The target is the bacterial endoribonuclease YoeB.

Target sequence: MPKVLLSARAFNDFMYWAHNDRKILDKINALLNDIERNGVMNGIGKPERLKHEEGYSRRINDEHRMIYKMKGDVIAVKSCKGHYEDK

Starting nanobody, numbered sequentially along its chain: QVQLVETGGGLVQPGGSLKLSCAASGSISNIIFMGWYRQAPGKQRELVATMFGSNIIYSEDSVKGRFTISRDNAKNTVYLQMNSLKPEDTAVYYCNALIRNGKPRNYWGQGTQVTVSS

Co-folded model of the target and the binder:
Amino acid sequence: MPKVLLSARAFNDFMYWAHNDRKILDKINALLNDIERNGVMNGIGKPERLKHEEGYSRRINDEHRMIYKMKGDVIAVKSCKGHYEDK
Amino acid sequence: QVQLVETGGGLVQPGGSLKLSCAASGSISNIIFMGWYRQAPGKQRELVATMFGSNIIYSEDSVKGRFTISRDNAKNTVYLQMNSLKPEDTAVYYCNALIRNGKPRNYWGQGTQVTVSS
Repeated sequence: MPKVLLSARAFNDFMYWAHNDRKILDKINALLNDIERNGVMNGIGKPERLKHEEGYSRRINDEHRMIYKMKGDVIAVKSCKGHYEDK
Repeated sequence: QVQLVETGGGLVQPGGSLKLSCAASGSISNIIFMGWYRQAPGKQRELVATMFGSNIIYSEDSVKGRFTISRDNAKNTVYLQMNSLKPEDTAVYYCNALIRNGKPRNYWGQGTQVTVSS
């Protein structure tokens, strides 16, 4: 079972999706499970390393990405709504 | 309608353990989140741990590694095993579930008091 830690923003994003779009929430669940099975650079959602900070991204759809990092075996989600501005 | 009932709170010495239980009953279709929040005196209610599908979601505070959430899907019941309790864990613990019966709705239990004191 994946252990997940949500930032305050990530928790708000989860609650938004839970109330507004079940399909996106289901995709986020699938991404979390895939990260546990396949690690940070393999699997679904076009895994990428962030260029200008620590962490990784997975594509939820054309509009939204899940931004996260690993803390040991814990998936620490930074956000899962909107485009990530990697400068 | 959905009803959440918590049990297992009480008074315990520092270092002790308690196991909280929360059972959901009524018209239950799709549980999105089910877990625990707490509210200490003078503080805002905060997430302790919740289950999201097969994922365990924790807050970023010191409860990781000491508290374990688990679920019995056949009974629509969630448990919180609390070990190595500290005075700072003193709070009212609330069961929460986000359940989709058409629209998603939040349900809350009445709360159970956990007091950690010498």

All structures and binding effects described here are computed predictions, and none has been measured.

## Mutant 1

What happens with glutamate in place of Ser54 in the nanobody's CDR2 and lysine in place of Arg100 in CDR3?

Result: The pair is predicted to be harmless, with no gain, so the starting design remains the baseline. Position 54 gives up its hydrogen bond to target Asn33, and position 100 lets go of target Ala18 and Arg22. New contacts may compensate, including a salt bridge from nanobody Asp61 to target Lys71.

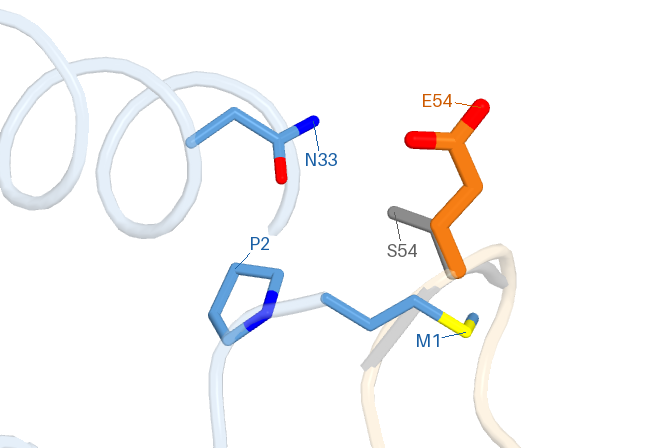
Glutamate in place of Ser54 near target Met1, Pro2 and Asn33, with the old side chain gray, the new one orange and target residues blue. Here and below, any dashes link polar atoms that lie close in one sampled model; only those that persist from model to model count as bonds in the text.

## Mutant 2

How does the nanobody fare with histidine in place of both Ser59 in CDR2 and Leu98 in CDR3?

Result: Predicted affinity rises, and this mutant becomes the baseline. His59 has no lasting contact, while His98 lies against target His19 as leucine did. The nanobody shifts its position: its Thr50 reaches target Phe11, and its Phe52 trades target Leu25 and Asn29 for Met15. This rearrangement may explain the gain, but neither change can be credited alone.

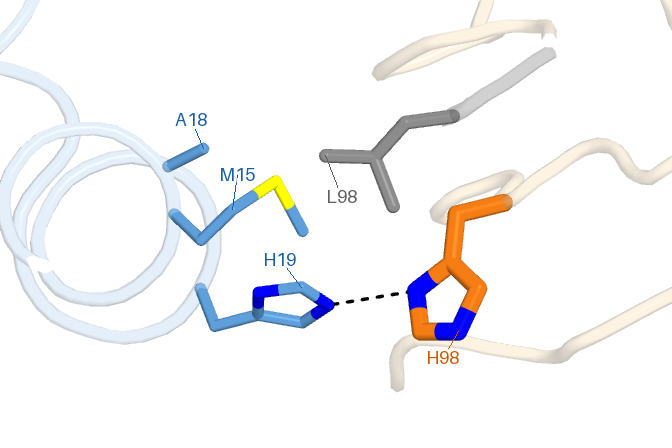
Histidine in place of Leu98, with target Met15, Ala18 and His19.

## Mutant 3

What follows from lysine in place of both Phe52 and Tyr58 in CDR2?

Result: Computed binding goes down sharply, and no reliable complex is predicted. In the baseline, Phe52 covers target Phe11, Phe14 and Met15, while Tyr58 rests on target Leu6, Ser7, Ala8 and Phe11. Replacing two aromatic rings with charged chains probably suits this largely nonpolar surface poorly.

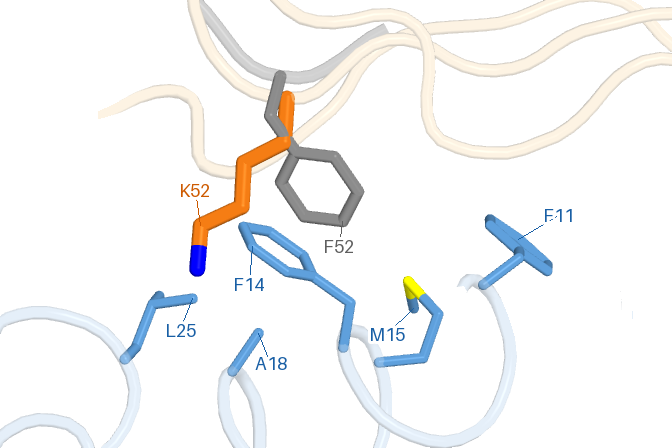
Lysine in place of Phe52, overlaid on the baseline pose, with target Phe11, Phe14 and Met15.

## Mutant 4

In CDR1, what is the effect of serine in place of Asn30 and lysine in place of Phe33?

Result: The pair is predicted to be helpful and is carried into a new baseline. Position 30 makes no consistent contact before or after. Lys33 does not keep the phenylalanine's contact with target Met15, and nanobody His98 loses target His19. These contacts do not explain the improvement.

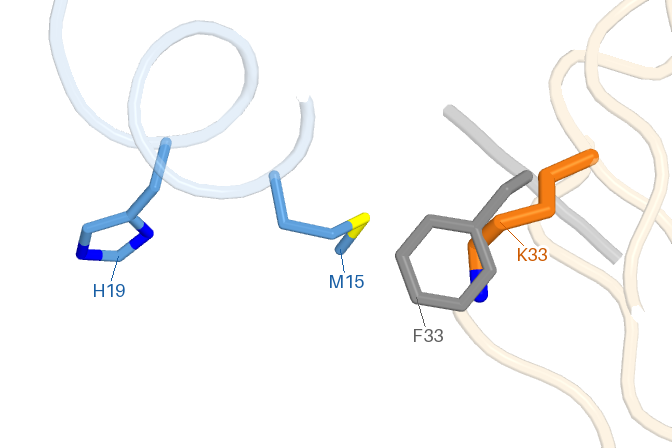
Lysine in place of Phe33, with target Met15 and His19.

## Mutant 5

What about leucine in place of His98, which restores the original CDR3 residue?

Result: Predicted affinity increases, making this the baseline. Where histidine had no stable contact, leucine packs against target Met15 and His19. Nanobody Lys33 now reaches target Phe11, and nanobody Arg100 meets target Arg22 and hydrogen-bonds to the backbone of Ala18. A nonpolar side chain here seems to help seat CDR3 against the target's helix.

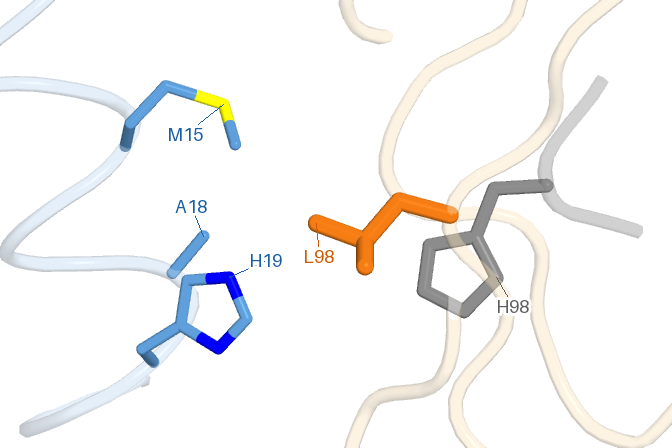
Leucine in place of His98, with target Met15, Ala18 and His19.

## Mutant 6

How do methionine in place of Ile32 in CDR1 and leucine in place of Phe52 in CDR2 affect the design?

Result: Predicted affinity falls steeply, and the baseline stands. Ile32 only grazed target Ala18, and methionine finds no regular partner. Phe52 spans target Leu6, Phe11, Phe14 and Met15 in the baseline, but leucine reaches only the two phenylalanines. The smaller side chain may underfill this site, though the two changes are not separated.

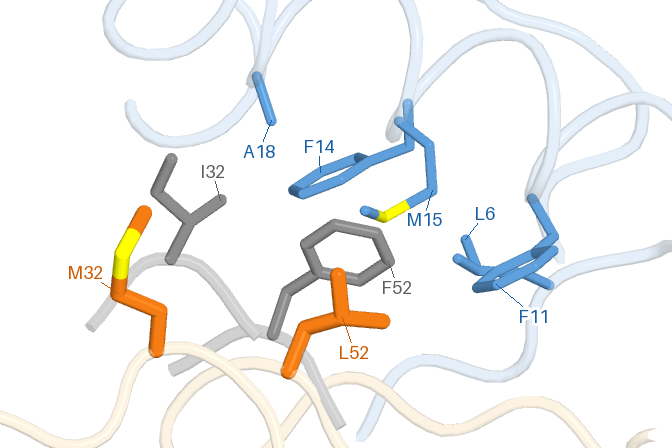
Leucine in place of Phe52 and methionine in place of Ile32, with target Leu6, Phe11, Phe14, Met15 and Ala18.

## Mutant 7

What comes of tyrosine in place of both Ile32 in CDR1 and Pro104 in CDR3?

Result: Together they are predicted to be very harmful. Tyr32 gains packing against target Ala18 and Leu25, and position 104 moves from target His19 to Arg22. Meanwhile, nanobody Lys33, Ile56 and Leu98 lose target Phe11, Leu32 and Met15, respectively. The bulky rings may win peripheral contacts at the expense of the central fit.

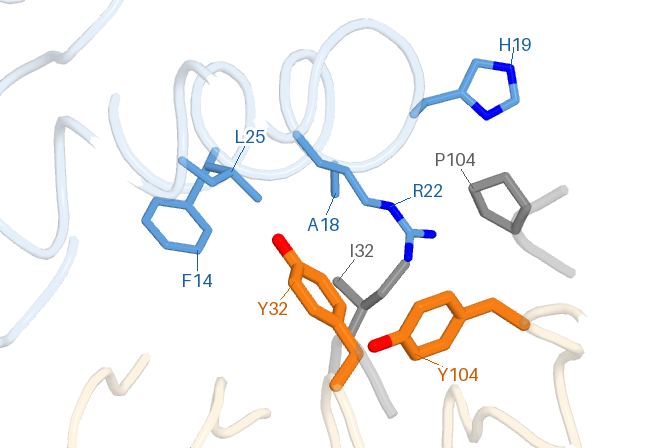
Tyrosine in place of Ile32 and Pro104, with target Ala18, His19, Arg22 and Leu25.

## Mutant 8

What does threonine in place of Asn55 do in CDR2?

Result: Computed binding goes down a long way, leaving no dependable model of the complex. Asn55 touches target Met1, hydrogen-bonds to the backbone of Pro2 and pairs its own backbone with that of target Val4. Threonine is also polar, but it branches close to the main chain and lacks the amide, so it may be unable to reproduce this geometry.

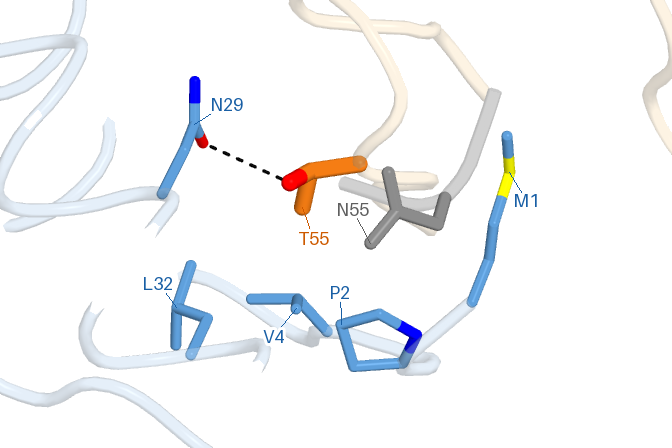
Threonine in place of Asn55, with target Met1, Pro2 and Val4.

## Mutant 9

How does CDR2 respond to glycine in place of Phe52?

Result: Predicted affinity decreases greatly, and the binding arrangement becomes uncertain. Glycine has no side chain to offer target Leu6, Phe11, Phe14 and Met15, and it makes the loop more flexible. This lone change shows that position 52 matters in the predictions, probably because its ring fills the nonpolar site.

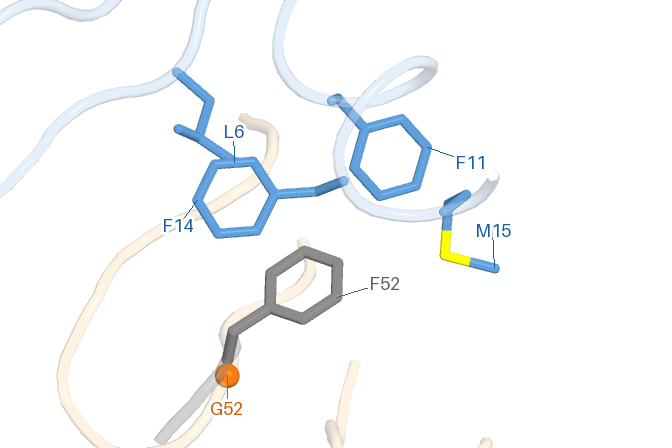
Glycine in place of Phe52, overlaid on the baseline pose, with target Leu6, Phe11, Phe14 and Met15.

## Mutant 10

What is the outcome of tyrosine in place of Lys33 in CDR1?

Result: Predicted affinity stays about level, and the baseline keeps lysine. Lys33 lies along target Phe11 and Met15. Tyrosine keeps Met15, gives up Phe11, adds Ala18 and His19, and hydrogen-bonds to the histidine. However, nanobody Leu98 loses target Met15, and nanobody Arg100 loses target Ala18 and Arg22. Gains and losses appear to cancel.

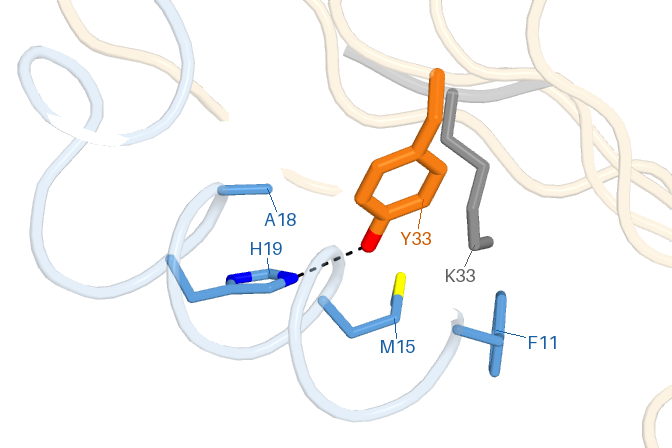
Tyrosine in place of Lys33, with target Phe11, Met15, Ala18 and His19.

## Mutant 11

What happens in CDR2 with arginine in place of Ile56 and phenylalanine in place of Tyr58?

Result: The combination is predicted to be severely harmful, and it yields no trustworthy pose. Ile56 sits among target Val4, Leu6, Phe14 and Leu32, a hydrophobic pocket where a long, charged side chain would likely be costly. Phenylalanine retains the ring that Tyr58 lays against target Leu6 to Ala8 and Phe11, but the effect of losing the hydroxyl cannot be judged separately.

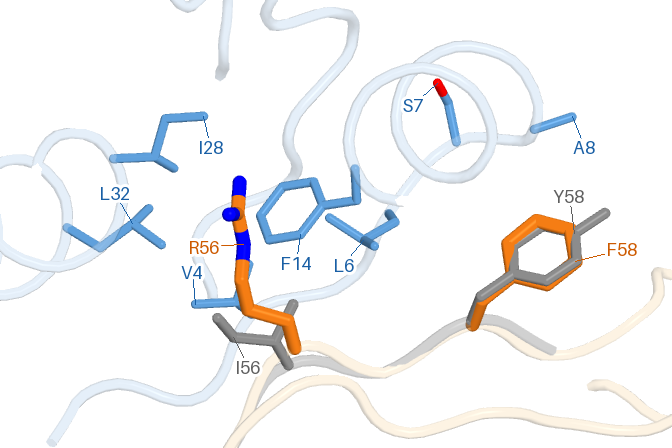
Arginine in place of Ile56 and phenylalanine in place of Tyr58, overlaid on the baseline pose, with target Val4, Leu6, Ala8, Phe14 and Leu32.

## Mutant 12

How does reversing a CDR3 charge, with aspartate in place of Arg100, play out?

Result: The change is predicted to be harmless but no better, so arginine stays. Arg100 hydrogen-bonds to the backbone of target Ala18 and packs against target Arg22 despite their like charges. Aspartate forms a salt bridge with Arg22 instead, while nanobody Leu98 loses target Met15. The charge pairing may simply offset the contacts given up.

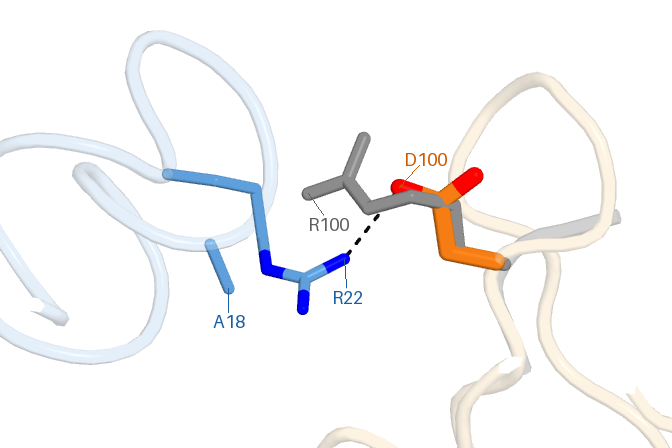
Aspartate in place of Arg100, with target Ala18 and Arg22.

## Mutant 13

What do isoleucine in place of Phe52 and leucine in place of Ile57 bring to CDR2?

Result: Predicted affinity falls far below the baseline. Ile52 holds target Phe11 and Phe14 but misses Leu6 and Met15. Leu57 preserves the backbone hydrogen bonds to target Val4 and Leu6, while its side chain switches from Leu5 to Lys3. Nanobody Leu98 also loses target Met15 and His19. The strand pairing survives, so poorer side-chain packing is the likelier cause.

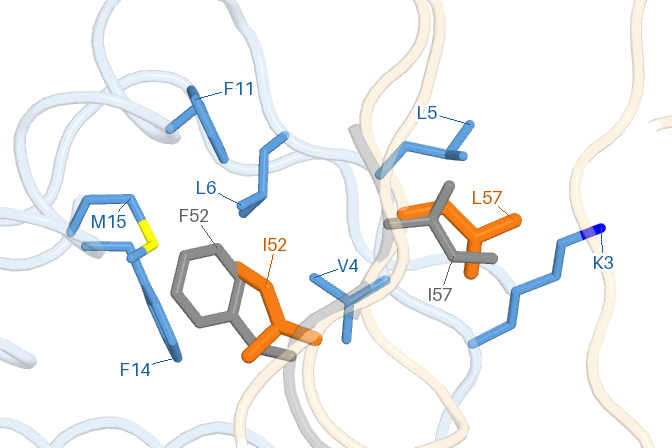
Isoleucine in place of Phe52 and leucine in place of Ile57, with target Lys3 to Leu6, Phe11, Phe14 and Met15.

## Mutant 14

What is the effect of leucine in place of its isomer Ile56 in CDR2?

Result: There is a large decrease in predicted affinity. Leucine still meets target Val4, Phe14 and Leu32 but no longer Leu6, and nanobody Leu98 slips off target Met15. Size and hydrophobicity hardly differ, so shape probably matters. Isoleucine branches nearer the backbone, which may suit both the pocket and an extended strand.

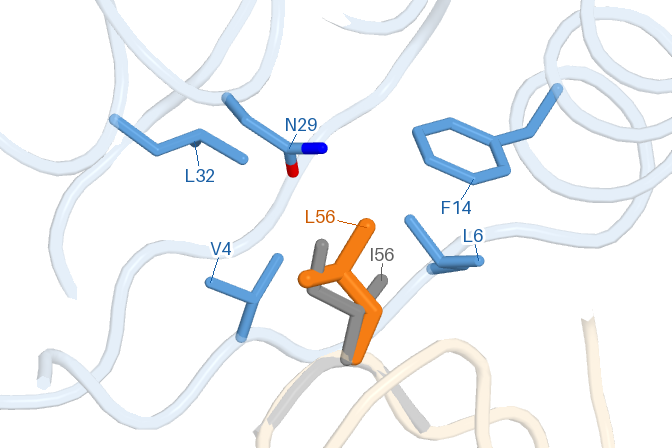
Leucine in place of Ile56, with target Val4, Leu6, Phe14 and Leu32.

## Mutant 15

How does the design fare with tyrosine in place of both Ile56 in CDR2 and Pro104 in CDR3?

Result: Computed binding goes down markedly, with no convincing placement on the target. Tyrosine may be too large for the pocket that Ile56 fills between target Val4, Leu6, Phe14 and Leu32. Replacing Pro104, which rests on target His19, also removes a constraint on the CDR3 backbone. Either change could be responsible.

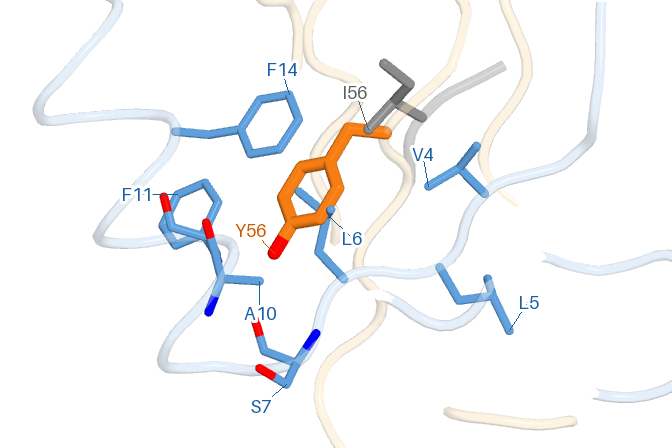
Tyrosine in place of Ile56, overlaid on the baseline pose, with target Val4, Leu6, Phe11 and Phe14.

## Mutant 16

What follows from methionine in place of Tyr58 in CDR2 and valine in place of Leu98 in CDR3?

Result: These changes are predicted to be strongly harmful. Met58 touches the same target residues as tyrosine (Leu6, Ser7, Ala8 and Phe11), though a flexible chain may cover them less well than a flat ring. The shorter Val98 keeps target His19 but falls short of Met15. Nanobody Ile56 and Ile57 also lose target Leu32 and Leu5, respectively, suggesting a looser fit overall.

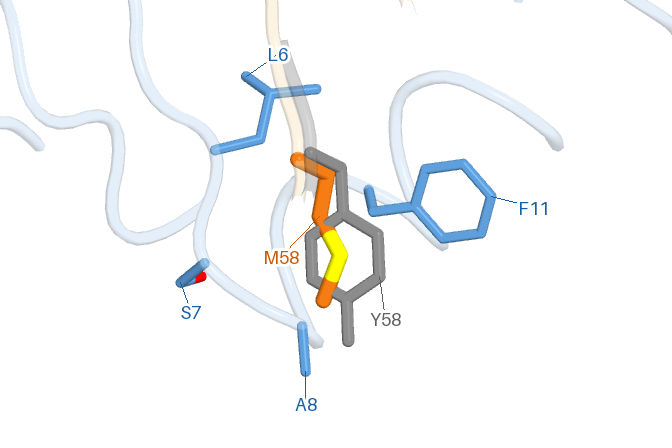
Methionine in place of Tyr58, with target Leu6, Ser7, Ala8 and Phe11.

## Mutant 17

What does isoleucine in place of Phe52 do on its own?

Result: Predicted affinity again falls sharply. Ile52 reaches target Phe11 and Phe14 but not Leu6 or Met15, and nanobody Lys33, Ile56 and Leu98 each lose a partner. This change alone could account for the decline in mutant 13, leaving the effect of Leu57 unknown. Hydrophobicity seems insufficient at position 52 without the ring's breadth.

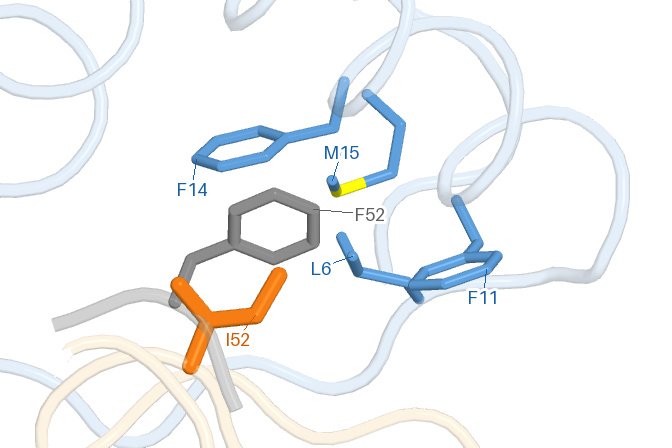
Isoleucine in place of Phe52, with target Leu6, Phe11, Phe14 and Met15.

## The best design and what YoeB favors

Mutant 5 is the best overall, with a confidently modelled interface and much higher predicted affinity than the start. It carries serine in place of Asn30, lysine in place of Phe33 and histidine in place of Ser59.

Final sequence: QVQLVETGGGLVQPGGSLKLSCAASGSISSIIKMGWYRQAPGKQRELVATMFGSNIIYHEDSVKGRFTISRDNAKNTVYLQMNSLKPEDTAVYYCNALIRNGKPRNYWGQGTQVTVSS

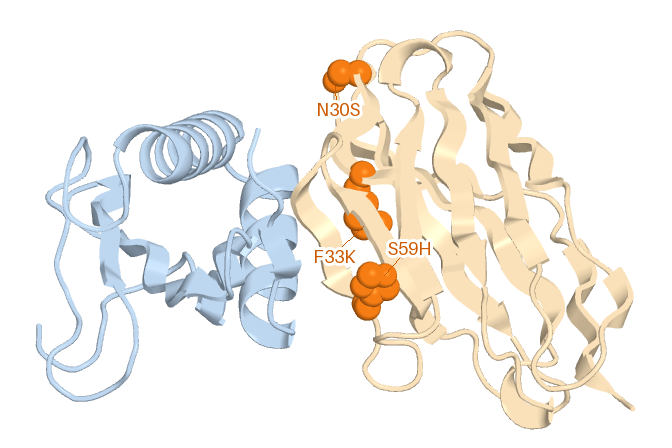
The whole final complex, with the target pale blue, the nanobody pale orange and side chains that differ from the start as orange spheres.

The predictions favor a CDR2 that pairs backbone to backbone with the target's strand at Val4 and Leu6, through nanobody positions 55 and 57, while filling the nonpolar surface beside it. They prefer a broad phenylalanine ring at 52, asparagine over threonine at 55, and isoleucine at 56 for the pocket formed by target Val4, Leu6, Phe14 and Leu32. Tyrosine at 58 is worth keeping, although it is only ever replaced alongside another change.

In CDR3, leucine is favored over histidine at 98, against target Met15 and His19. Positions 33 and 100 look more tolerant: lysine or tyrosine serves at the former, and arginine or aspartate at the latter.

The predictions argue against shrinking position 52 or reshaping position 56, even with other hydrophobic residues. On the less direct evidence of paired changes, they also discourage charges at those two sites and added bulk at 32 and 104.